# Designing a minibinder against CheW

The target was the chemotaxis protein CheW from *Nocardioides*, or possibly one domain of it.

Target sequence: MSQYCTFALDGHVFGVPVSSVQEVLRSQDLTVVPLAPDEIAGLLNLRGQIVTMLELRARLGLPPREPDAPSVNVVVKSPDGSAVSLVVDEIGDVLAPSRDAFEAPPDTVPASIRSLVTRVCKLDTHLMLLLDTERAVTSEGMS

Starting binder sequence: HKKTFKERLKEAFEAVKENAKENGESEEEAEEALEVVAQVLFIKGLGKGEISKEELLEDLKEVMTDEQFERFLDFFRFR

This is the structural model for those sequences.
Amino acid sequence: MSQYCTFALDGHVFGVPVSSVQEVLRSQDLTVVPLAPDEIAGLLNLRGQIVTMLELRARLGLPPREPDAPSVNVVVKSPDGSAVSLVVDEIGDVLAPSRDAFEAPPDTVPASIRSLVTRVCKLDTHLMLLLDTERAVTSEGMS
Amino acid sequence: HKKTFKERLKEAFEAVKENAKENGESEEEAEEALEVVAQVLFIKGLGKGEISKEELLEDLKEVMTDEQFERFLDFFRFR
């Protein structure tokens, strides 16, 4: 039985394991990185730790958020011991779905999203898309 | 029947403790998960606006240990 931190992006619900999350923060000051790819929202200074902000909408091929729309930072642990902040639209609940509720992503999930999703979980009225955090945060495809 | 913030928080905390036992997680790993869960649910509660920030904090204080709650409050100084 695993727990998932859920969040929204463009009406889709995603999840990451709680064990993969370092911390969750609202609106933060950021340092703009000139000429960075659309996937890089900026840099965060978390108590002296410099953390890359990954604009997850762009990483997934989704349209950008509305101007001035609020966002949340879900800071995930990277395999190399550093951290990356996933910039998401809105934080959801913490869920602990049964193992039986997970299945392969259906073909109706857009290919750009599916490439970064390992499993889906059927919830009462929608799907939770389990994000492949390691693939999402690597530099692969960021240029 | 809609669950209150306090009920959701208690359920999530119990689930973290059960998961830690099932997976043989260290006490430190379990404590980190509890902190994340508290942050998630607090931020979601602020966004919903159904109860005040003060009420959310009081509910957290009732569910968390004194040490956990103090760490949670210190978190807000740097957000």

All structures and binding effects described here were predicted by computation, and none was measured.

## Variant 1

The binder received isoleucine in place of Val37, alanine in place of Lys44 and phenylalanine in place of Leu46, all in helix 2. Val37 had packed against target Val18 and Val94, and Lys44 against target Ile91, Gly92 and Asp93, while Leu46 grazed target Arg26.

Predicted binding was much weaker, and the starting design remained the parent sequence. No reliable complex emerged to show which swap was responsible.

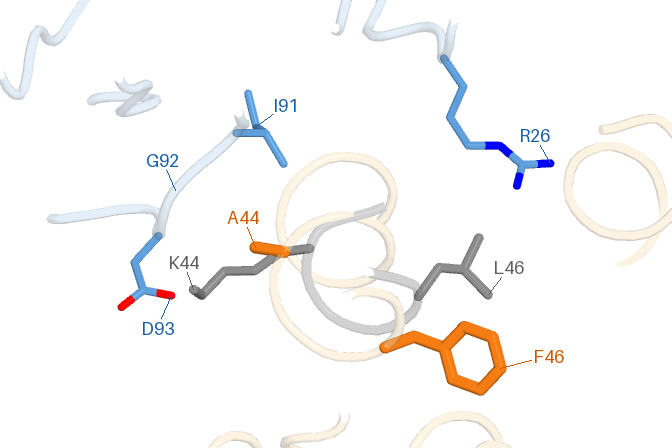
Alanine at 44 and phenylalanine at 46 near target Arg26 and Ile91 to Asp93, with old side chains gray, new ones orange and target residues blue. These views use one predicted model apiece and draw its polar contacts as dashes; the text follows the consensus of the predictions, so the two can differ.

## Variant 2

Helix 2 took isoleucine in place of both Val36 and Leu46, and methionine in place of Val37. The valines had covered target Val18, Val21 and Val94, and Leu46 had brushed target Arg26.

This was a far poorer predicted binder and could not be placed with confidence. Larger side chains may have crowded the target's valine patch.

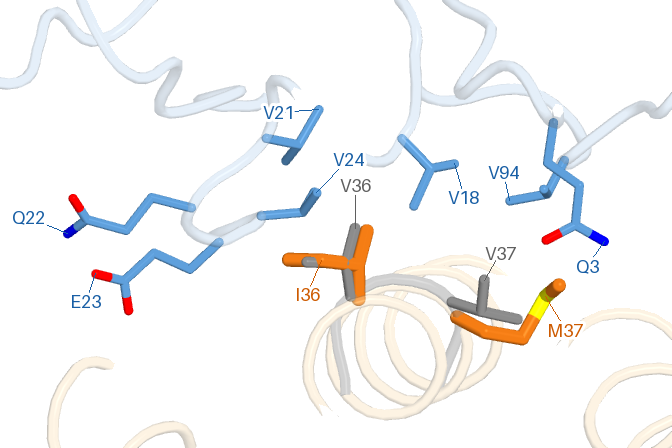
Isoleucine at 36 and methionine at 37, with target Val18, Val21 and Val94.

## Variant 3

The binder carried tyrosine in place of Glu18, methionine in place of Leu41 and glutamine in place of Arg79. Glu18 had no lasting contact, Leu41 skimmed target Asp93 and Val94, and Arg79 skimmed target Leu25 and Gln28.

Predicted binding was essentially unchanged, so the parent sequence stayed. Gln79 rested on target Leu25, while the other two lacked steady partners, suggesting that these swaps were peripheral.

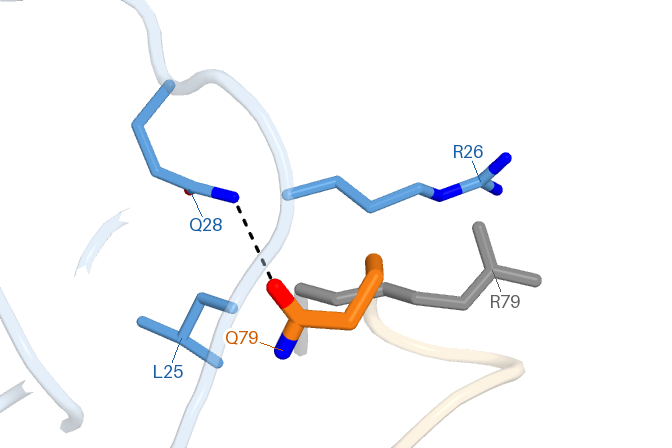
Glutamine at 79, with target Leu25, Arg26 and Gln28.

## Variant 4

Helix 1 received glutamine in place of Asn19, which had lightly touched the target's first three residues. Helix 2 received asparagine in place of Ala33, which had scarcely reached target Val18.

The pair was expected to enhance affinity and entered the parent sequence. Gln19 packed against target Ser2 and hydrogen-bonded to the backbone of target Gln3, while Asn33 settled against target Val18. Extra reach at either position could explain the gain.

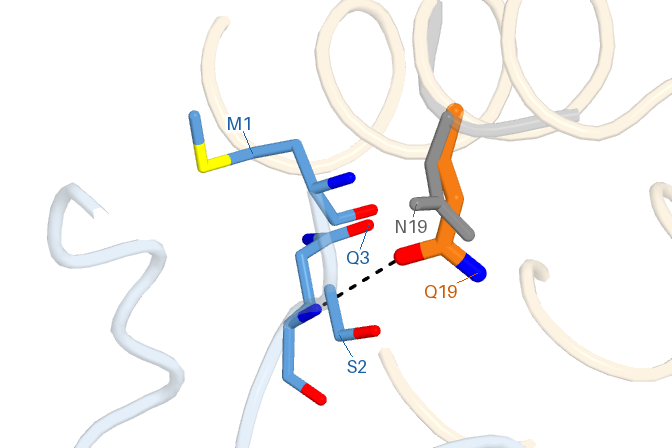
Glutamine at 19, with target Met1, Ser2 and Gln3.

## Variant 5

The swaps were isoleucine in place of Ala15, which had sat against target Gln3, and histidine in place of Lys44, which had lain along target Gly92 and Asp93.

Together they were predicted to diminish binding sharply and were discarded. No dependable pose was found. Branched isoleucine may have overfilled alanine's space, though its effect was not isolated.

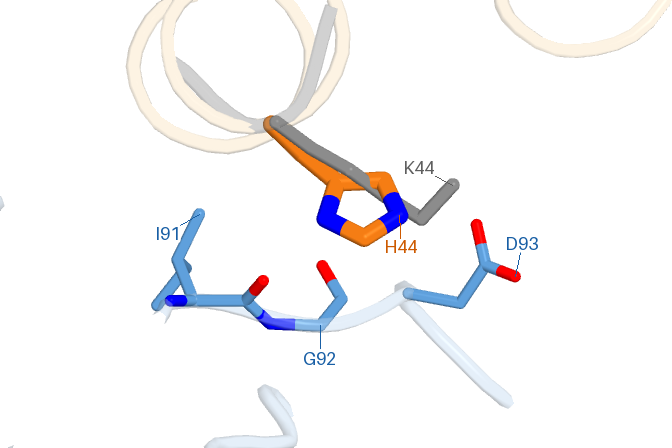
Histidine at 44, overlaid on the parent sequence's pose, with target Ile91, Gly92 and Asp93.

## Variant 6

This variant had methionine in place of Val37, which had contacted target Val18 and Val94, and histidine in place of Phe75, which had reached target Glu23 and Leu25 from helix 4.

The swaps were expected to hurt considerably. His75 kept that packing and added hydrogen bonds to target Glu23 and the Val24 backbone. However, Met37 lost target Val18, and binder Ala12, Ala15 and Val16 all lost target Gln3. The new bonds apparently could not offset these losses.

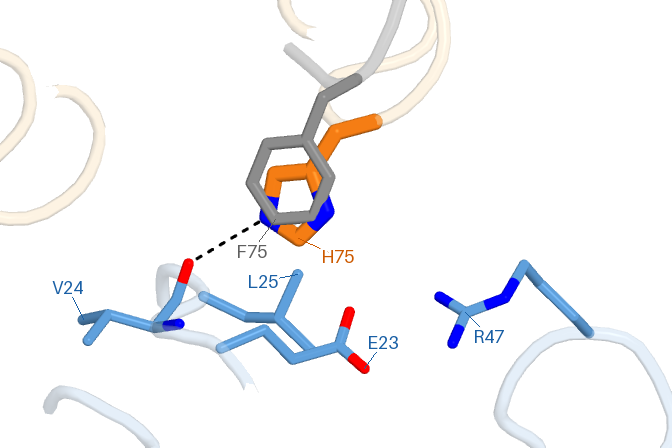
Histidine at 75, with target Glu23, Val24, Leu25 and Arg47.

## Variant 7

Helix 1 took histidine in place of Arg8 and leucine in place of Val16. Arg8 had formed a salt bridge with target Asp93 and a hydrogen bond to the target's Val94 backbone. Val16's backbone had bonded to target Gln3.

Predicted binding was far weaker, with no trustworthy arrangement of the chains. The ring or the longer leucine may have fitted badly.

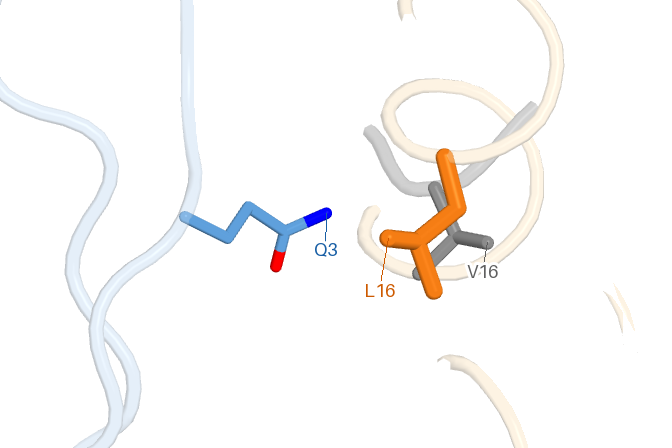
Leucine at 16, with target Gln3.

## Variant 8

The binder received arginine in place of Gln19, the partner of target Ser2 and Gln3, and glutamine in place of Glu22, which had hydrogen-bonded to the target's Met1 backbone.

The result was a poorer predicted binder. Arg19 only grazed target Met1 and Ser2, and Gln22 made no steady contact, probably loosening the hold on the target's N-terminus.

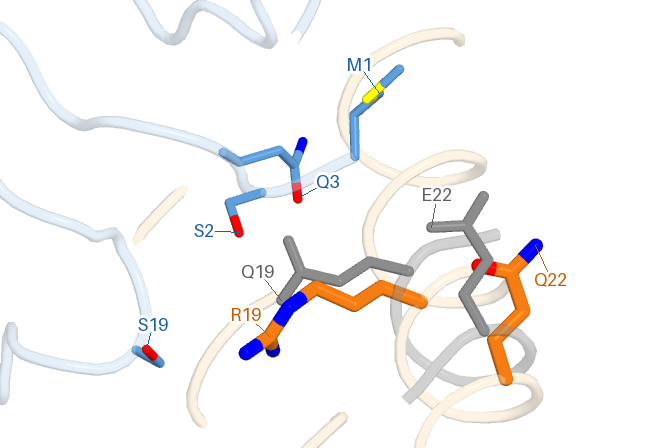
Arginine at 19 and glutamine at 22, with target Met1, Ser2 and Gln3.

## Variant 9

Helix 2 carried isoleucine in place of Val37 and alanine in place of Ile43. Val37 had met target Val18 and Val94, while Ile43 had covered target Val24, Leu25, Arg26 and Ile91.

The combination was expected to reduce affinity greatly and gave no reliable pose. Alanine plausibly left a hydrophobic surface uncovered, although crowding at 37 could also have contributed.

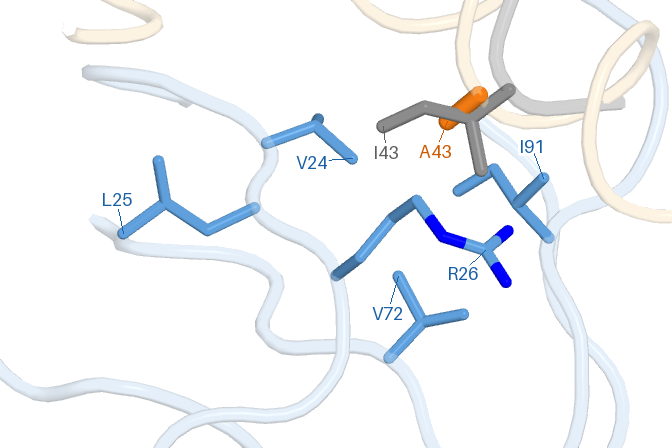
Alanine at 43, with target Val24, Leu25, Arg26 and Ile91.

## Variant 10

The swaps were leucine in place of Val37, histidine in place of Leu41 and threonine in place of Phe75. On the target, Val37 had touched Val18 and Val94, Leu41 had touched Val94, and Phe75 had touched Glu23 and Leu25.

Predicted binding was much weaker. Leu37 kept only target Val94, His41 disengaged, and Thr75 merely brushed target Glu23 and Arg47. Helix 1 lost contacts with target Gln3 as in variant 6, suggesting that changes at 37 or 75 shifted the whole binder.

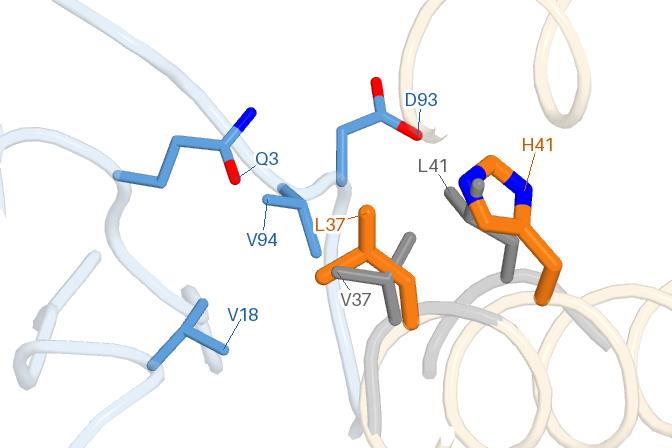
Leucine at 37 and histidine at 41, with target Gln3, Val18, Asp93 and Val94.

## Variant 11

The binder took proline in place of Ala12, whose backbone had bonded to target Gln3, and arginine in place of Leu46, which had leaned on target Arg26.

This was a far poorer predicted binder, and its placement was uncertain. Proline, lacking an amide hydrogen, may have disrupted helix 1, or the two arginines may have repelled each other.

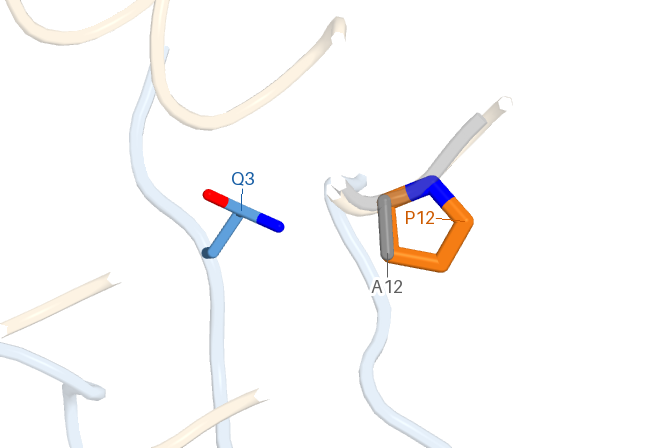
Proline at 12, with target Gln3.

## Variant 12

This variant restored asparagine in place of Gln19 and added leucine in place of Ile43 and histidine in place of Lys44. On the target, Gln19 had contacted Ser2 and Gln3, Ile43 had covered Val24 to Arg26 and Ile91, and Lys44 had met Gly92 and Asp93.

The trio was predicted to boost binding and joined the parent sequence. Asn19 bonded to the target's Met1 backbone, which binder Glu22 released, and Leu43 retained target Val24 to Arg26. His44 kept lysine's packing and added a possibly helpful hydrogen bond to the target's Ile91 backbone. Its acceptance here pointed toward Ile15 as the problem in variant 5.

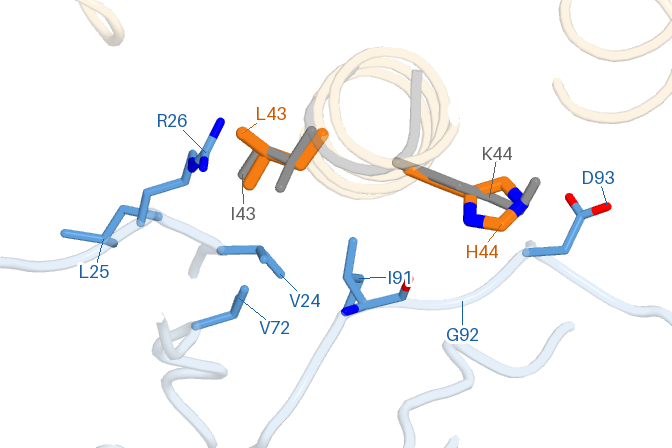
Leucine at 43 and histidine at 44, with target Val24 to Arg26 and Ile91 to Asp93.

## Variant 13

Helix 1 received asparagine in place of both Arg8, the salt-bridge partner of target Asp93, and Val16, whose backbone had bonded to target Gln3.

Expected affinity hardly moved, and the swaps were not kept. Asn8 hydrogen-bonded to target Asp93, while Asn16 only grazed target Gln3. The salt bridge thus seemed replaceable by a neutral polar contact.

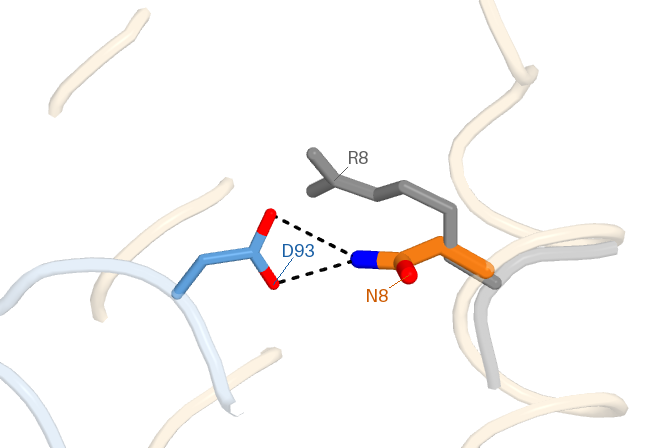
Asparagine at 8, with target Asp93.

## Variant 14

The swaps were histidine in place of Ala12, which had held target Gln3 through its backbone, and glycine in place of Glu32, which had only skimmed target Lys77.

They were expected to help and passed into the parent sequence. His12 kept the backbone bond, added hydrogen bonds to target Gln3 and the Val94 backbone, and packed against that valine. Gly32 had no steady partner, making histidine the likelier contributor, though neither was tested alone.

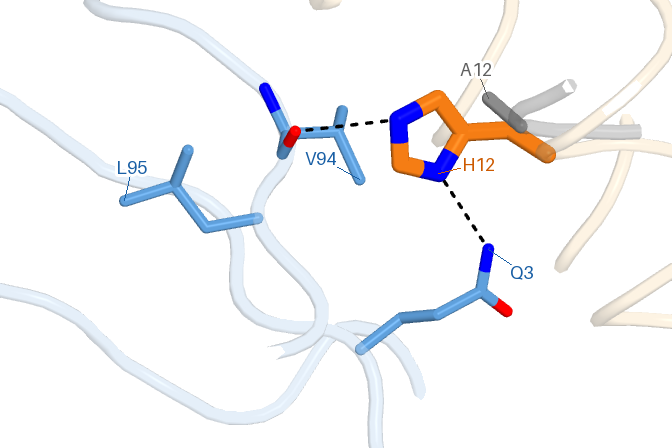
Histidine at 12, with target Gln3, Val94 and Leu95.

## Variant 15

Helix 2 took histidine in place of Asn33 and isoleucine in place of Leu41, the partners of target Val18 and Val94, respectively.

Predicted binding was weaker. Both contacts survived and His33 also reached target Ser19, but binder His12 lost a hydrogen bond to target Gln3, which may account for the decline.

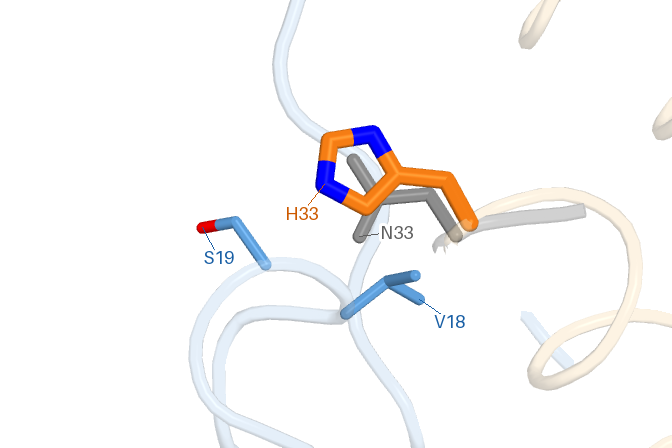
Histidine at 33, with target Val18 and Ser19.

## Variant 16

The binder carried glutamine in place of Gly32, which had no stable contact, and threonine in place of Val40, which had nestled among target Cys5, Val24, Ile91 and Val94.

Predicted binding stayed about level, and the parent sequence was retained. Gln32 hydrogen-bonded to target Lys77, while the more polar Thr40 lost only target Val24. The two effects may have cancelled.

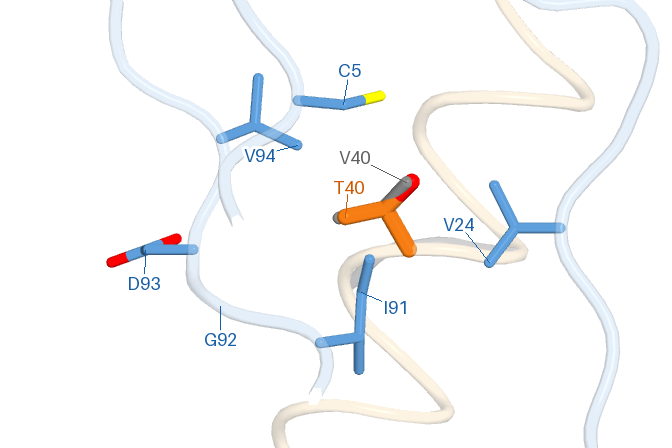
Threonine at 40, with target Cys5, Val24, Ile91 and Val94.

## What CheW wants from a binder

The best design was variant 14, a far better predicted binder than the start. It differed by His12, Gly32, Asn33, Leu43 and His44.

Final binder sequence: HKKTFKERLKEHFEAVKENAKENGESEEEAEGNLEVVAQVLFLHGLGKGEISKEELLEDLKEVMTDEQFERFLDFFRFR

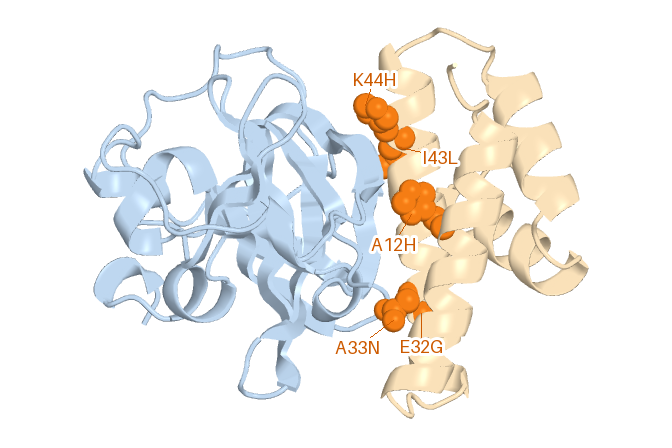
The final complex, with the target pale blue, the binder pale orange and side chains that differ from the start as orange spheres.

The predictions favored a largely hydrophobic face on binder helix 2: compact valines at 36, 37 and 40 against the target's valine-rich surface, leucine at 41, and leucine or isoleucine at 43. Binder Gln39 and Phe75 held the target strand from Glu23 to Leu25. Around this core, they favored histidines at 12 and 44 that both packed and bonded to target backbone, small Ala15, amide side chains at 19 and 33, and a partner for target Asp93 at 8.

The predictions argued against enlarging binder Val37 or Ala15, trimming 43 to alanine, making 75 polar, or placing proline at 12 or arginine at 19. Because every swap had companions, each of these preferences remained an inference.